# Designing an antibody Fv against a Bacillus group-specific protein

The target, group-specific protein from Bacillus: MRVFFRSESGELILDSKNEDVASLMAVLRETNSIKIGLFNYDVKKYKLEYYRHPKNEEPEKELNIILERNYNDQ

The starting Fv, with each chain numbered sequentially: VH: QVQLTESGPGLVAPSQSLSITCTVSGFSGKKIEVHWVRQPPGKGLEWLVVIFYRGKANYNSALKSRLSISKDNSKSQVFLKMNSLQTDDTAMYYCARLDTMDYWGQGTTLTVSS VL: DIELTQSPATLSVTPGDSVSLSCRASQSIGNLLHWYQQKSHESPRLLIKYASQSMSGIPSRFSGSGSGTDFTLSINSVETEDFGMYFCQQFKTDSITFGGGTKLEIK

Modelled complex:
Amino acid sequence: MRVFFRSESGELILDSKNEDVASLMAVLRETNSIKIGLFNYDVKKYKLEYYRHPKNEEPEKELNIILERNYNDQ
Amino acid sequence: QVQLTESGPGLVAPSQSLSITCTVSGFSGKKIEVHWVRQPPGKGLEWLVVIFYRGKANYNSALKSRLSISKDNSKSQVFLKMNSLQTDDTAMYYCARLDTMDYWGQGTTLTVSS
Amino acid sequence: DIELTQSPATLSVTPGDSVSLSCRASQSIGNLLHWYQQKSHESPRLLIKYASQSMSGIPSRFSGSGSGTDFTLSINSVETEDFGMYFCQQFKTDSITFGGGTKLEIK
């Protein structure tokens, strides 16, 4: 499943393909934080989106993880 | 609107120290995080350092022994010091806002010459 | 440090041509790459953030693509105002680096 890390304005920060999304979610729910590049972020929300591609009968899904900059440790 | 303005000595002799200031204006109540980037005449961009809101800094490893950075949040100013200047430190010095570097100052020229 | 290799070093074109500028990273950086334009005697200007997201006010003829190690800045139908230097920049690690630049010049 594709996982997209986005700002609150919707700007894409990082996309990734995750084989073990349950483990990723377990870590993020516990820590509520992630560092991407130089920047520390808090997780604001998780949005699971399903969509159907016209040529694909099985629903495709993506996880959007909304981040906000955390300035406190930098 | 946000503006960054660099100020510095212009001309410095070899072995001396550089002190330059980045002043951020039009940015009321904003968190000050900037990079310093230099560009020798006719050459590419070289990142020097970033200072984060709480004062943590990451330095270019090749220059770390000669650089120090600090800031005064109440004055919206960031200060860069560079020791042991040599002629190949001659460059335009820019400050730029953190995150996307979407705000750059006009730069200040440093010439290192006897 | 992550090395960014830009190619070609110089690209000579006629206005109206479409071009692609390459930036290659020495290791995967995801999409943590920006593209800058620098015209003569000016400060750099951010064009594309996070590999593919155009900044507000950037002409639609500019687009970015790629992820991981291979990145492309595309300019569809170059205009005379587009000549200048183009730099890529990574920020995956605590040590930011720029590519060496590509000069876009009139043929």
């Amino acid at each position: 499943m594709r996982v997209f890390f986005r700002s609150e304005s919707g700007e894409l920060i990082l996309d990734s393909k995750n084989e073990d999304v349950a483990s990723l979610m377990a870590v993020l729910r516990e820590t509520n934080s992630i560092k991407i590049g130089l920047f520390n972020y808090d997780v604001k929300k998780y949005k699971l989106e399903y969509y159907r591609h016209p040529k694909n009968e099985e629903p495709e899904k993506e996880l959007n993880i909304i981040l906000e900059r955390n300035y406190n440790d930098q | 609107q946000v503006q960054l303005t660099e100020s510095g000595p212009g001309l410095v002799a070899p072995s001396q120290s550089l002190s330059i200031t980045c002043t951020v204006s039009g940015f009321s109540g904003k968190k000050i995080e900037v990079h310093w980037v230099r560009q020798p005449p006719g050459k590419g961009l070289e990142w020097l350092v970033v200072i984060f809101y709480r004062g943590k800094a990451n330095y270019n490893s090749a220059l770390k022994s000669r650089l120090s950075i600090s800031k005064d949040n109440s004055k919206s100013q960031v200060f860069l010091k560079m020791n042991s200047l040599q002629t190949d430190d001659t460059a335009m010095y820019y400050c730029a806002r953190l995150d996307t570097m979407d705000y750059w100052g006009q730069g200040t020229t440093l010439t290192v010459s006897s | 440090d992550i090395e960014l290799t830009q190619s070609p070093a110089t690209l000579s074109v006629t206005p109206g041509d479409s071009v692609s500028l390459s930036c290659r990273a020495s290791q995967s950086i995801g999409n943590l790459l920006h593209w800058y334009q620098q015209k003569s005697h000016e400060s750099p200007r951010l064009l594309i953030k996070y590999a593919s997201q155009s900044m507000s006010g950037i002409p639609s003829r500019f687009s970015g693509s790629g992820s991981g190690t291979d990145f492309t800045l595309s300019i569809n139908s170059v205009e005379t105002e587009d000549f200048g230097m183009y730099f890529c920049q990574q920020f995956k690690t605590d040590s930011i680096t720029f590519g060496g630049g590509t000069k876009l010049e009139i043929k």

All structures and binding effects here are predicted by computation, not measured in a laboratory.

## The L2, H1 and L1 loops

Problem: VL Gln53, in CDR-L2, hydrogen-bonds to the backbone of target Leu12. In your view, is Q53N a predicted gain or loss for binding?

Solution: Seemingly a gain. Asn keeps the hydrogen bond and also rests against target Glu11, while VH Leu98 picks up target Tyr71. The shorter amide probably fits more snugly. This variant becomes the parent, the design to build on until another beats it.

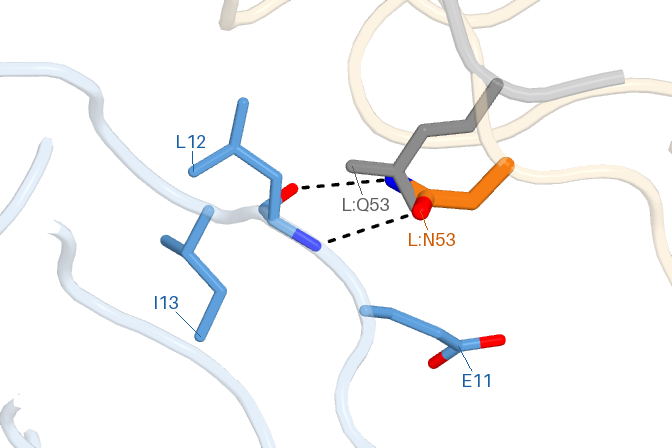
VL Q53N beside target Glu11, Leu12 and Ile13, with the old side chain gray, the new one orange and the target's residues blue. Each close-up shows one of several predicted models, with close polar atoms joined by dashes; the description keeps to bonds found in a majority of the models.

Problem: VH Ile32, in CDR-H1, has no lasting contact with the target. Is I32N predicted to improve binding, or to be a liability?

Solution: Neither, so the parent stays. Asn makes no lasting contact either, which may be why it matters little. Nearby VH Lys30 gains a hydrogen bond to target Asn72, without evident benefit.

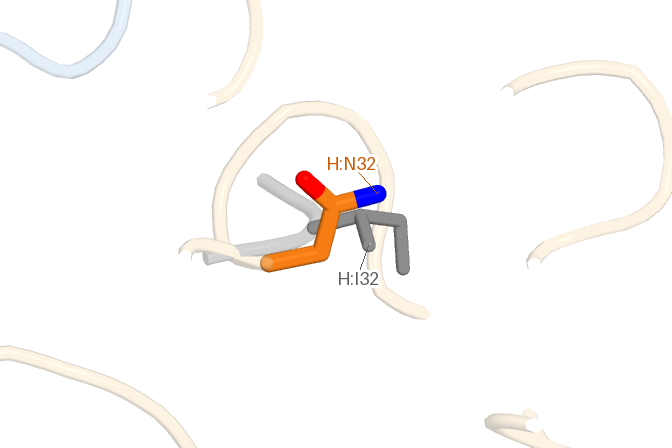
VH I32N, with no target residue near enough to draw.

Problem: VL Asn31, in CDR-L1, only grazes the target stretch from Leu12 to Asp15. Does N31R make a weaker binder in the model?

Solution: No, a stronger one, and it becomes the parent. Arg packs against target Leu12, which VL Tyr50 gives up, and VH Glu33 gains target Phe39. No salt bridge to target Asp15 appears, so reach seems a likelier explanation than charge.

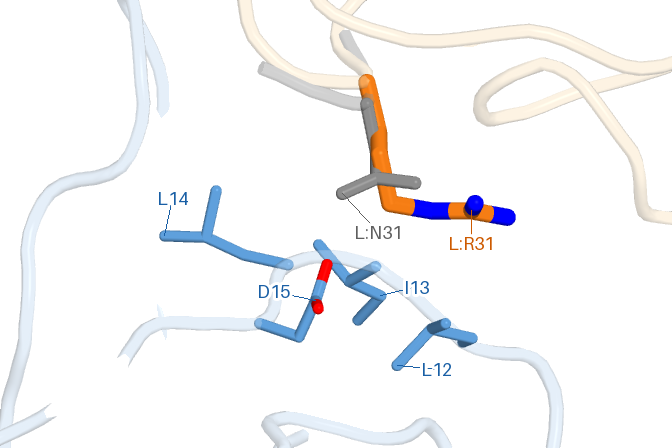
VL N31R beside target Leu12, Ile13, Leu14 and Asp15.

## CDR-L3

Problem: VL Lys92 just brushes target Gly37. After K92E, is the Fv expected to bind more or less avidly?

Solution: Apparently neither, and the parent stands. Glu only skims target Gly37 and Leu38. Reversing the charge probably counts for little because neither side chain has a charged partner.

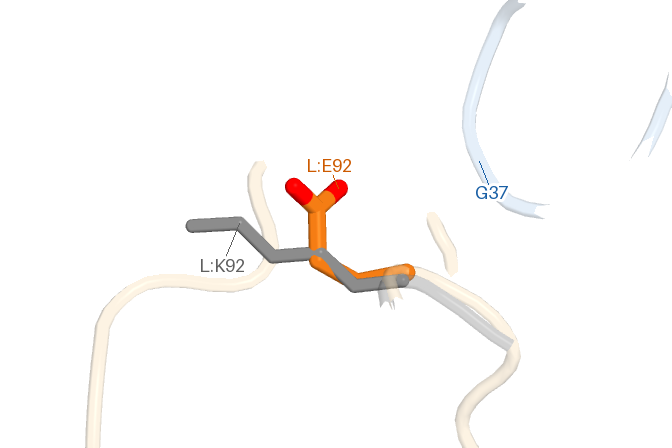
VL K92E beside target Gly37.

Problem: VL Phe91 lies against target Phe39. Would you call F91M a predicted gain or a loss?

Solution: Seemingly a loss, so Phe stays. Met settles on target Leu38 instead, and the pose shifts. VH Glu33 and Leu98 let go of target Tyr71, and VH Asp99 stops packing on target Arg69. Contact with Phe39 from this position may help keep the Fv seated.

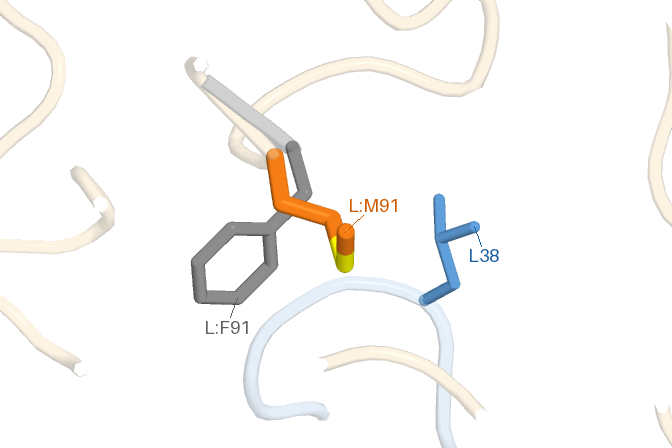
VL F91M beside target Leu38, with the old binder laid onto the new pose.

## The VH loops around target Tyr71

Problem: VH Lys31 packs against target Tyr71, and VH Gly55, in CDR-H2, scarcely meets target Gln74. Should K31F/G55L improve predicted binding, or be a liability?

Solution: It is a large liability and is dropped. The model finds no reliable placement for this variant, so there are no new contacts to read. Phe may fit poorly, or the loop may need glycine's backbone freedom, but the blame cannot be assigned to either mutation.

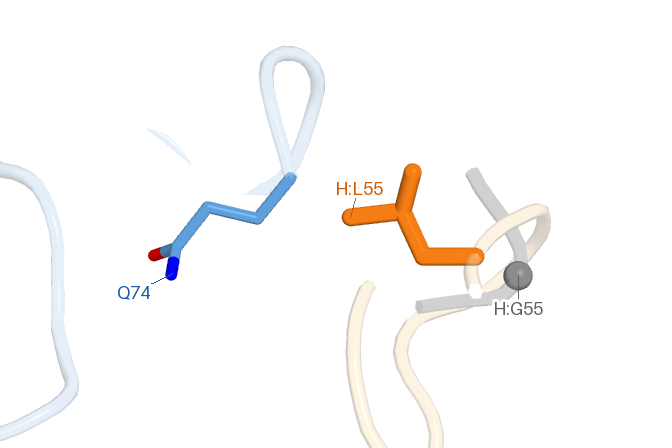
VH G55L beside target Gln74, with the variant laid onto the earlier design's pose.

Problem: Take VH Lys31 alone, again resting on target Tyr71. Does K31W weaken predicted binding?

Solution: Yes, and Lys stays. Trp finds no stable contact, and although VH Ile32 moves onto Tyr71, VH Glu33 and Leu98 lose it. Lysine's slender, flexible chain can probably lie along the ring where a bulky indole cannot.

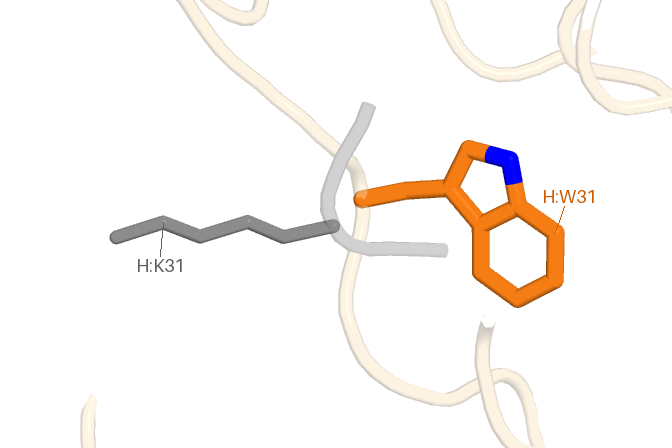
VH K31W, with the old binder laid onto the new pose and no target residue near enough to draw.

Problem: VH Leu98, in CDR-H3, also leans on target Tyr71. After L98I, is modelled binding more or less avid?

Solution: Less avid, it seems, so Leu is kept. Ile loses Tyr71 and only grazes target Phe39, and the hydrogen bond from VL Tyr50 to target Tyr41 disappears. The isomers are equally large, but Ile branches nearer the backbone, suggesting that shape matters here.

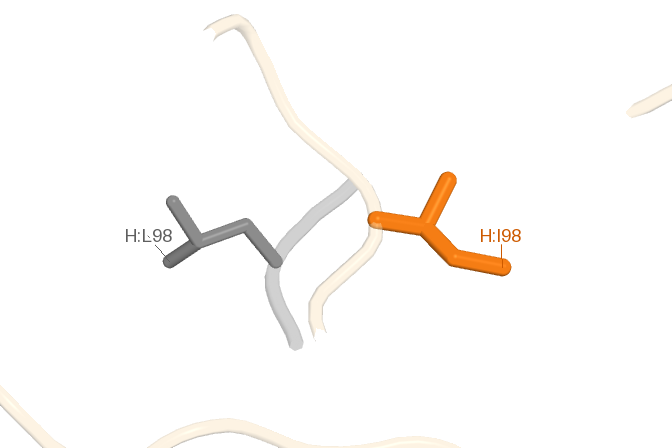
VH L98I, with the old binder laid onto the new pose and no target residue in drawing range.

## Around target Leu38

Problem: VL Asp94, in CDR-L3, sits against target Leu38. What would you predict for D94F, a gain or a loss?

Solution: Seemingly a loss, so Asp remains. Phe touches the same Leu38, while VH Leu98 loses target Tyr71 and VH Asp99 stops packing on target Arg69. The ring adds no new partner, and its bulk may nudge CDR-H3 out of place indirectly.

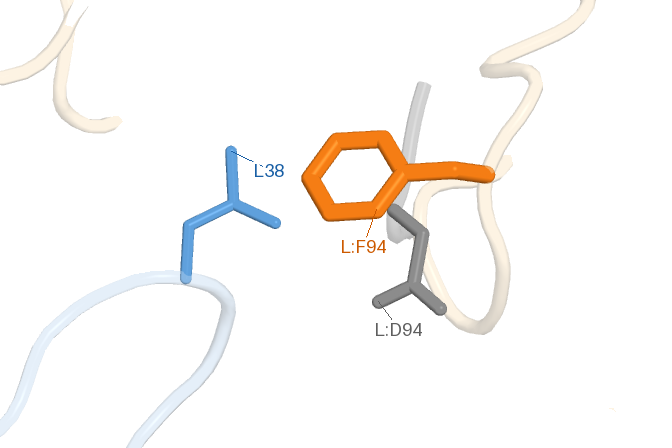
VL D94F beside target Leu38.

Problem: VH Asn58, in CDR-H2, hardly reaches target Leu38. Does N58F help or hurt computed binding?

Solution: Neither, and it is not kept. Phe does pack against Leu38, but VL Asp94 and Ile96 already lie there, so further cover may add little.

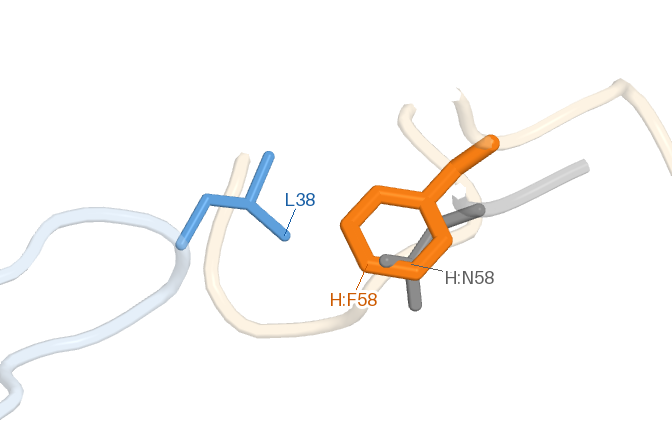
VH N58F beside target Leu38.

Problem: VL Thr93, in CDR-L3, has only a glancing contact with target Leu38. Is T93E expected to make a weaker binder?

Solution: No, predicted binding is about the same, and the parent stays. Glu merely brushes target Gly37 and Leu38. Like its neighbor at VL 92, it probably leaves its charge in solvent.

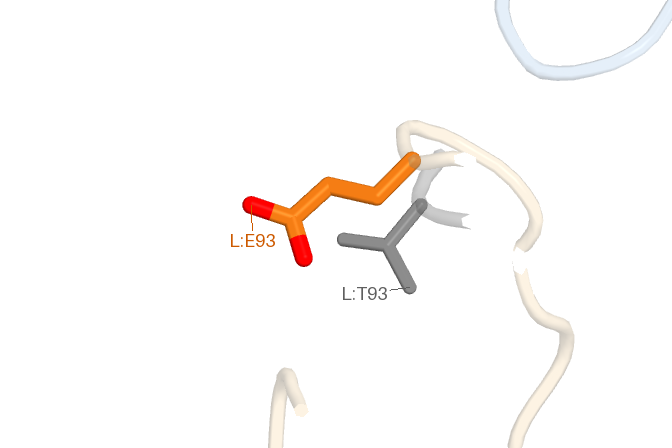
VL T93E, with no target residue near enough to draw.

## Target Phe39, Tyr41 and Arg69, and the surrounding loops

Problem: VL Tyr50, in CDR-L2, packs against target Ile13 and hydrogen-bonds to target Tyr41. After Y50F, does the modelled Fv bind more or less avidly?

Solution: Less avidly, it seems, so Tyr stays. Phe covers target Leu12 and Ile13 but has no hydroxyl to offer Tyr41. VH Glu33 and Asp99 also slip off target Phe39, suggesting that the hydrogen bond helps align both chains.

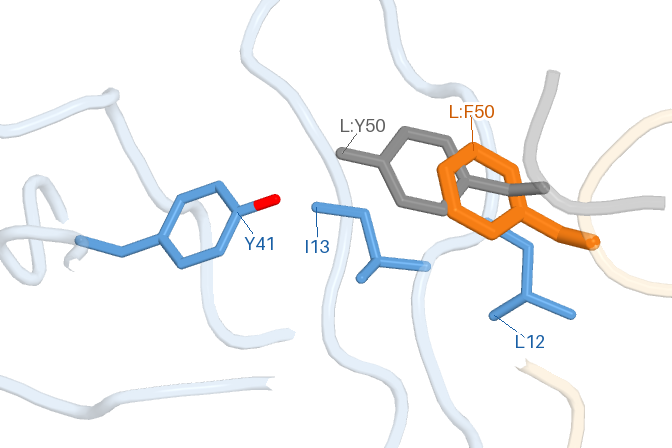
VL Y50F beside target Leu12, Ile13 and Tyr41.

Problem: VH Asp99, in CDR-H3, packs against target Phe39 and Arg69 and forms a salt bridge with the latter. VL Phe91 also touches Phe39. Do you expect a gain or a loss from VH D99E/VL F91H?

Solution: A predicted gain, and this variant becomes the parent. Both new residues keep their predecessors' contacts. Elsewhere, VH Lys30 gains target Asn72, VH Phe52 gains target Leu38, and VL Arg31 gains target Leu14. The Fv may be seated better overall, though this comparison alone cannot credit either mutation.

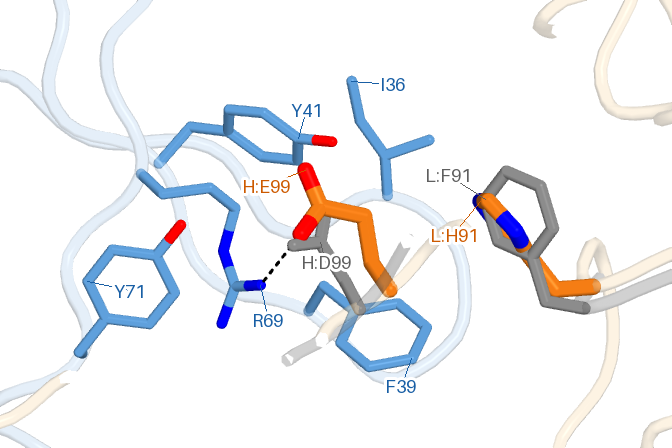
VH D99E/VL F91H among target Ile36, Phe39, Tyr41, Arg69 and Tyr71.

Problem: In this parent, VH Ile32 still has no lasting target contact. Does I32N now improve predicted binding, or is it a liability?

Solution: It is neutral, and Ile stays. Asn again finds no partner. VH Lys56 gains a hydrogen bond to target Gln74 and VL Ile96 trades target Leu38 for Phe39, apparently to no net effect.

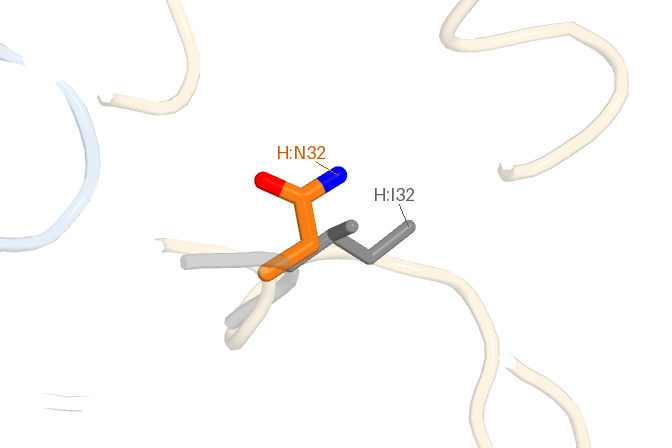
VH I32N, with no target residue in drawing range.

Problem: VL Ser54, in CDR-L2, makes no regular contact with the target. Does S54L weaken modelled binding?

Solution: No, it looks unchanged, and the parent stands. Leu does not engage the target either, so its added hydrophobic surface presumably goes unused.

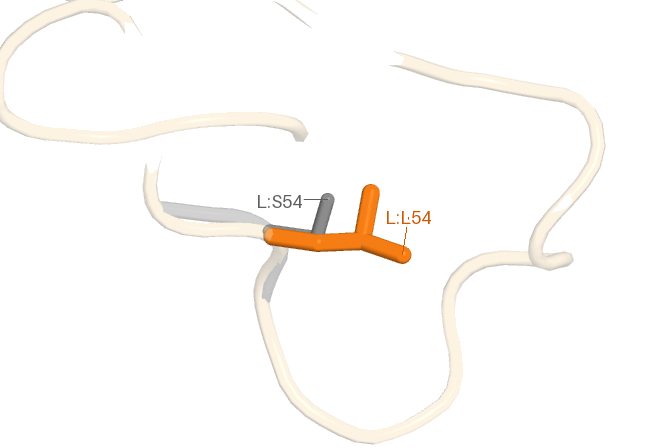
VL S54L, with no target residue near enough to draw.

Problem: VH Glu99 lies against target Phe39 and Arg69, with a salt bridge to Arg69. After E99D, with VL His91 still in place, is predicted binding more or less avid?

Solution: Less avid, it seems, so Glu stays. Asp keeps the salt bridge and even hydrogen-bonds to target Tyr71, but it loses Phe39, as does VH Glu33. This reversal isolates a benefit of Glu alongside His91. Its extra methylene probably lets it reach Arg69 while resting comfortably on Phe39.

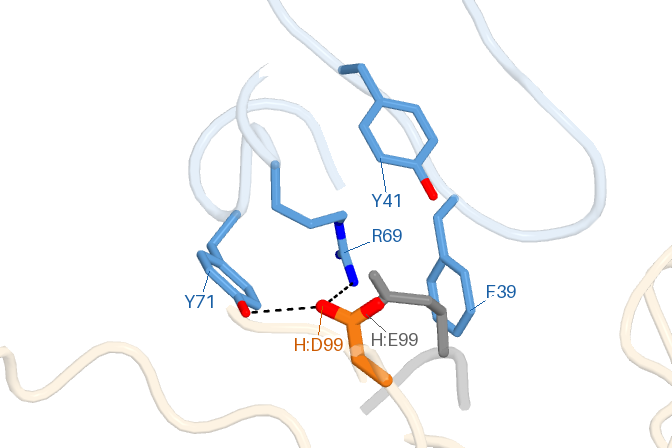
VH E99D among target Phe39, Tyr41, Arg69 and Tyr71.

Problem: VL His91 rests on target Phe39. In your view, is H91N a predicted gain or loss?

Solution: Seemingly a wash, so His is retained. Asn still packs against Phe39, and only the contact of VH Lys30 with target Asn72 is lost. A ring is apparently unnecessary. Phe, His and Asn all end in flat groups and all hold Phe39, whereas flexible Met, in an earlier parent, left it.

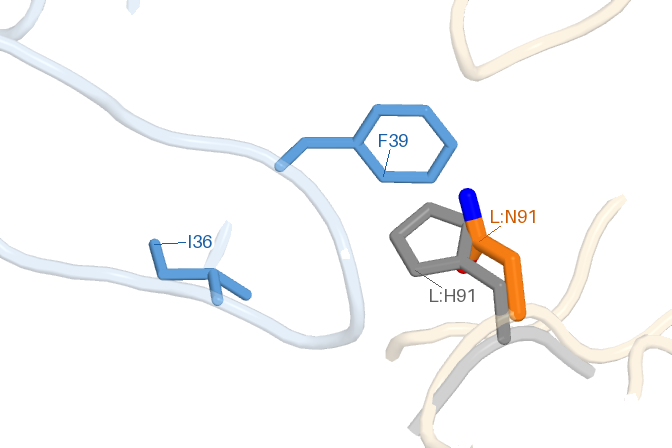
VL H91N beside target Ile36 and Phe39.

## The whole interface

The best design carries VL N31R/Q53N/F91H and VH D99E. It is predicted to bind far better than the starting Fv, with moderate confidence in the modelled interface.

Its sequence: VH: QVQLTESGPGLVAPSQSLSITCTVSGFSGKKIEVHWVRQPPGKGLEWLVVIFYRGKANYNSALKSRLSISKDNSKSQVFLKMNSLQTDDTAMYYCARLETMDYWGQGTTLTVSS VL: DIELTQSPATLSVTPGDSVSLSCRASQSIGRLLHWYQQKSHESPRLLIKYASNSMSGIPSRFSGSGSGTDFTLSINSVETEDFGMYFCQQHKTDSITFGGGTKLEIK

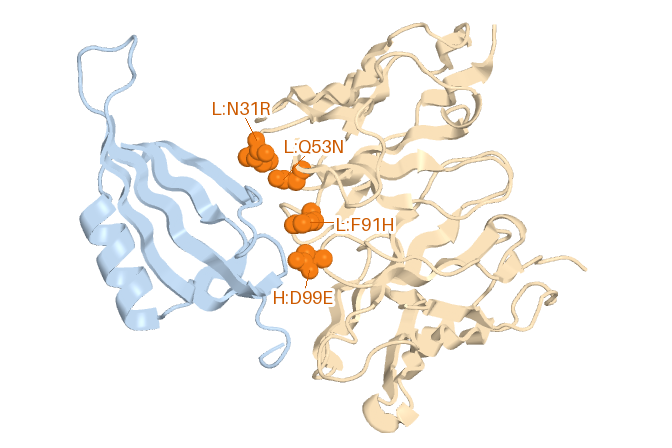
The whole final complex, with the target pale blue, the binder pale orange and the side chains that differ from the start as orange spheres.

The predictions favor a binder that closely surrounds target Phe39, Arg69 and Tyr71. VH Glu33 and Glu99 supply acids for Arg69 while packing on Phe39, with Glu preferred to Asp at VH 99. VL 91 suits a side chain that stays on Phe39, such as His or Asn. Tyr71 is best served, among the residues tried, by slender Lys at VH 31 and Leu at VH 98.

Along target Glu11 to Leu14, the predictions favor a short amide at VL 53, the long reach of Arg at VL 31, and Tyr at VL 50, whose hydroxyl meets target Tyr41. The salt bridge from VL Lys49 to target Glu11, the packing of VH Phe52 on target Leu38 and Phe39, and the hydrogen bonds from VH Arg54 to target Asn72 and Gln74 also appear in the best design, though none of these residues was mutated.

The predictions argue against bulky aromatics at VH 31 and VL 94, Ile at VH 98, Met at VL 91, Phe at VL 50, and the VH K31F/G55L pair. They show little reward for extra packing on target Leu38, or for changing side chains that scarcely meet the target unless the replacement reaches a useful partner.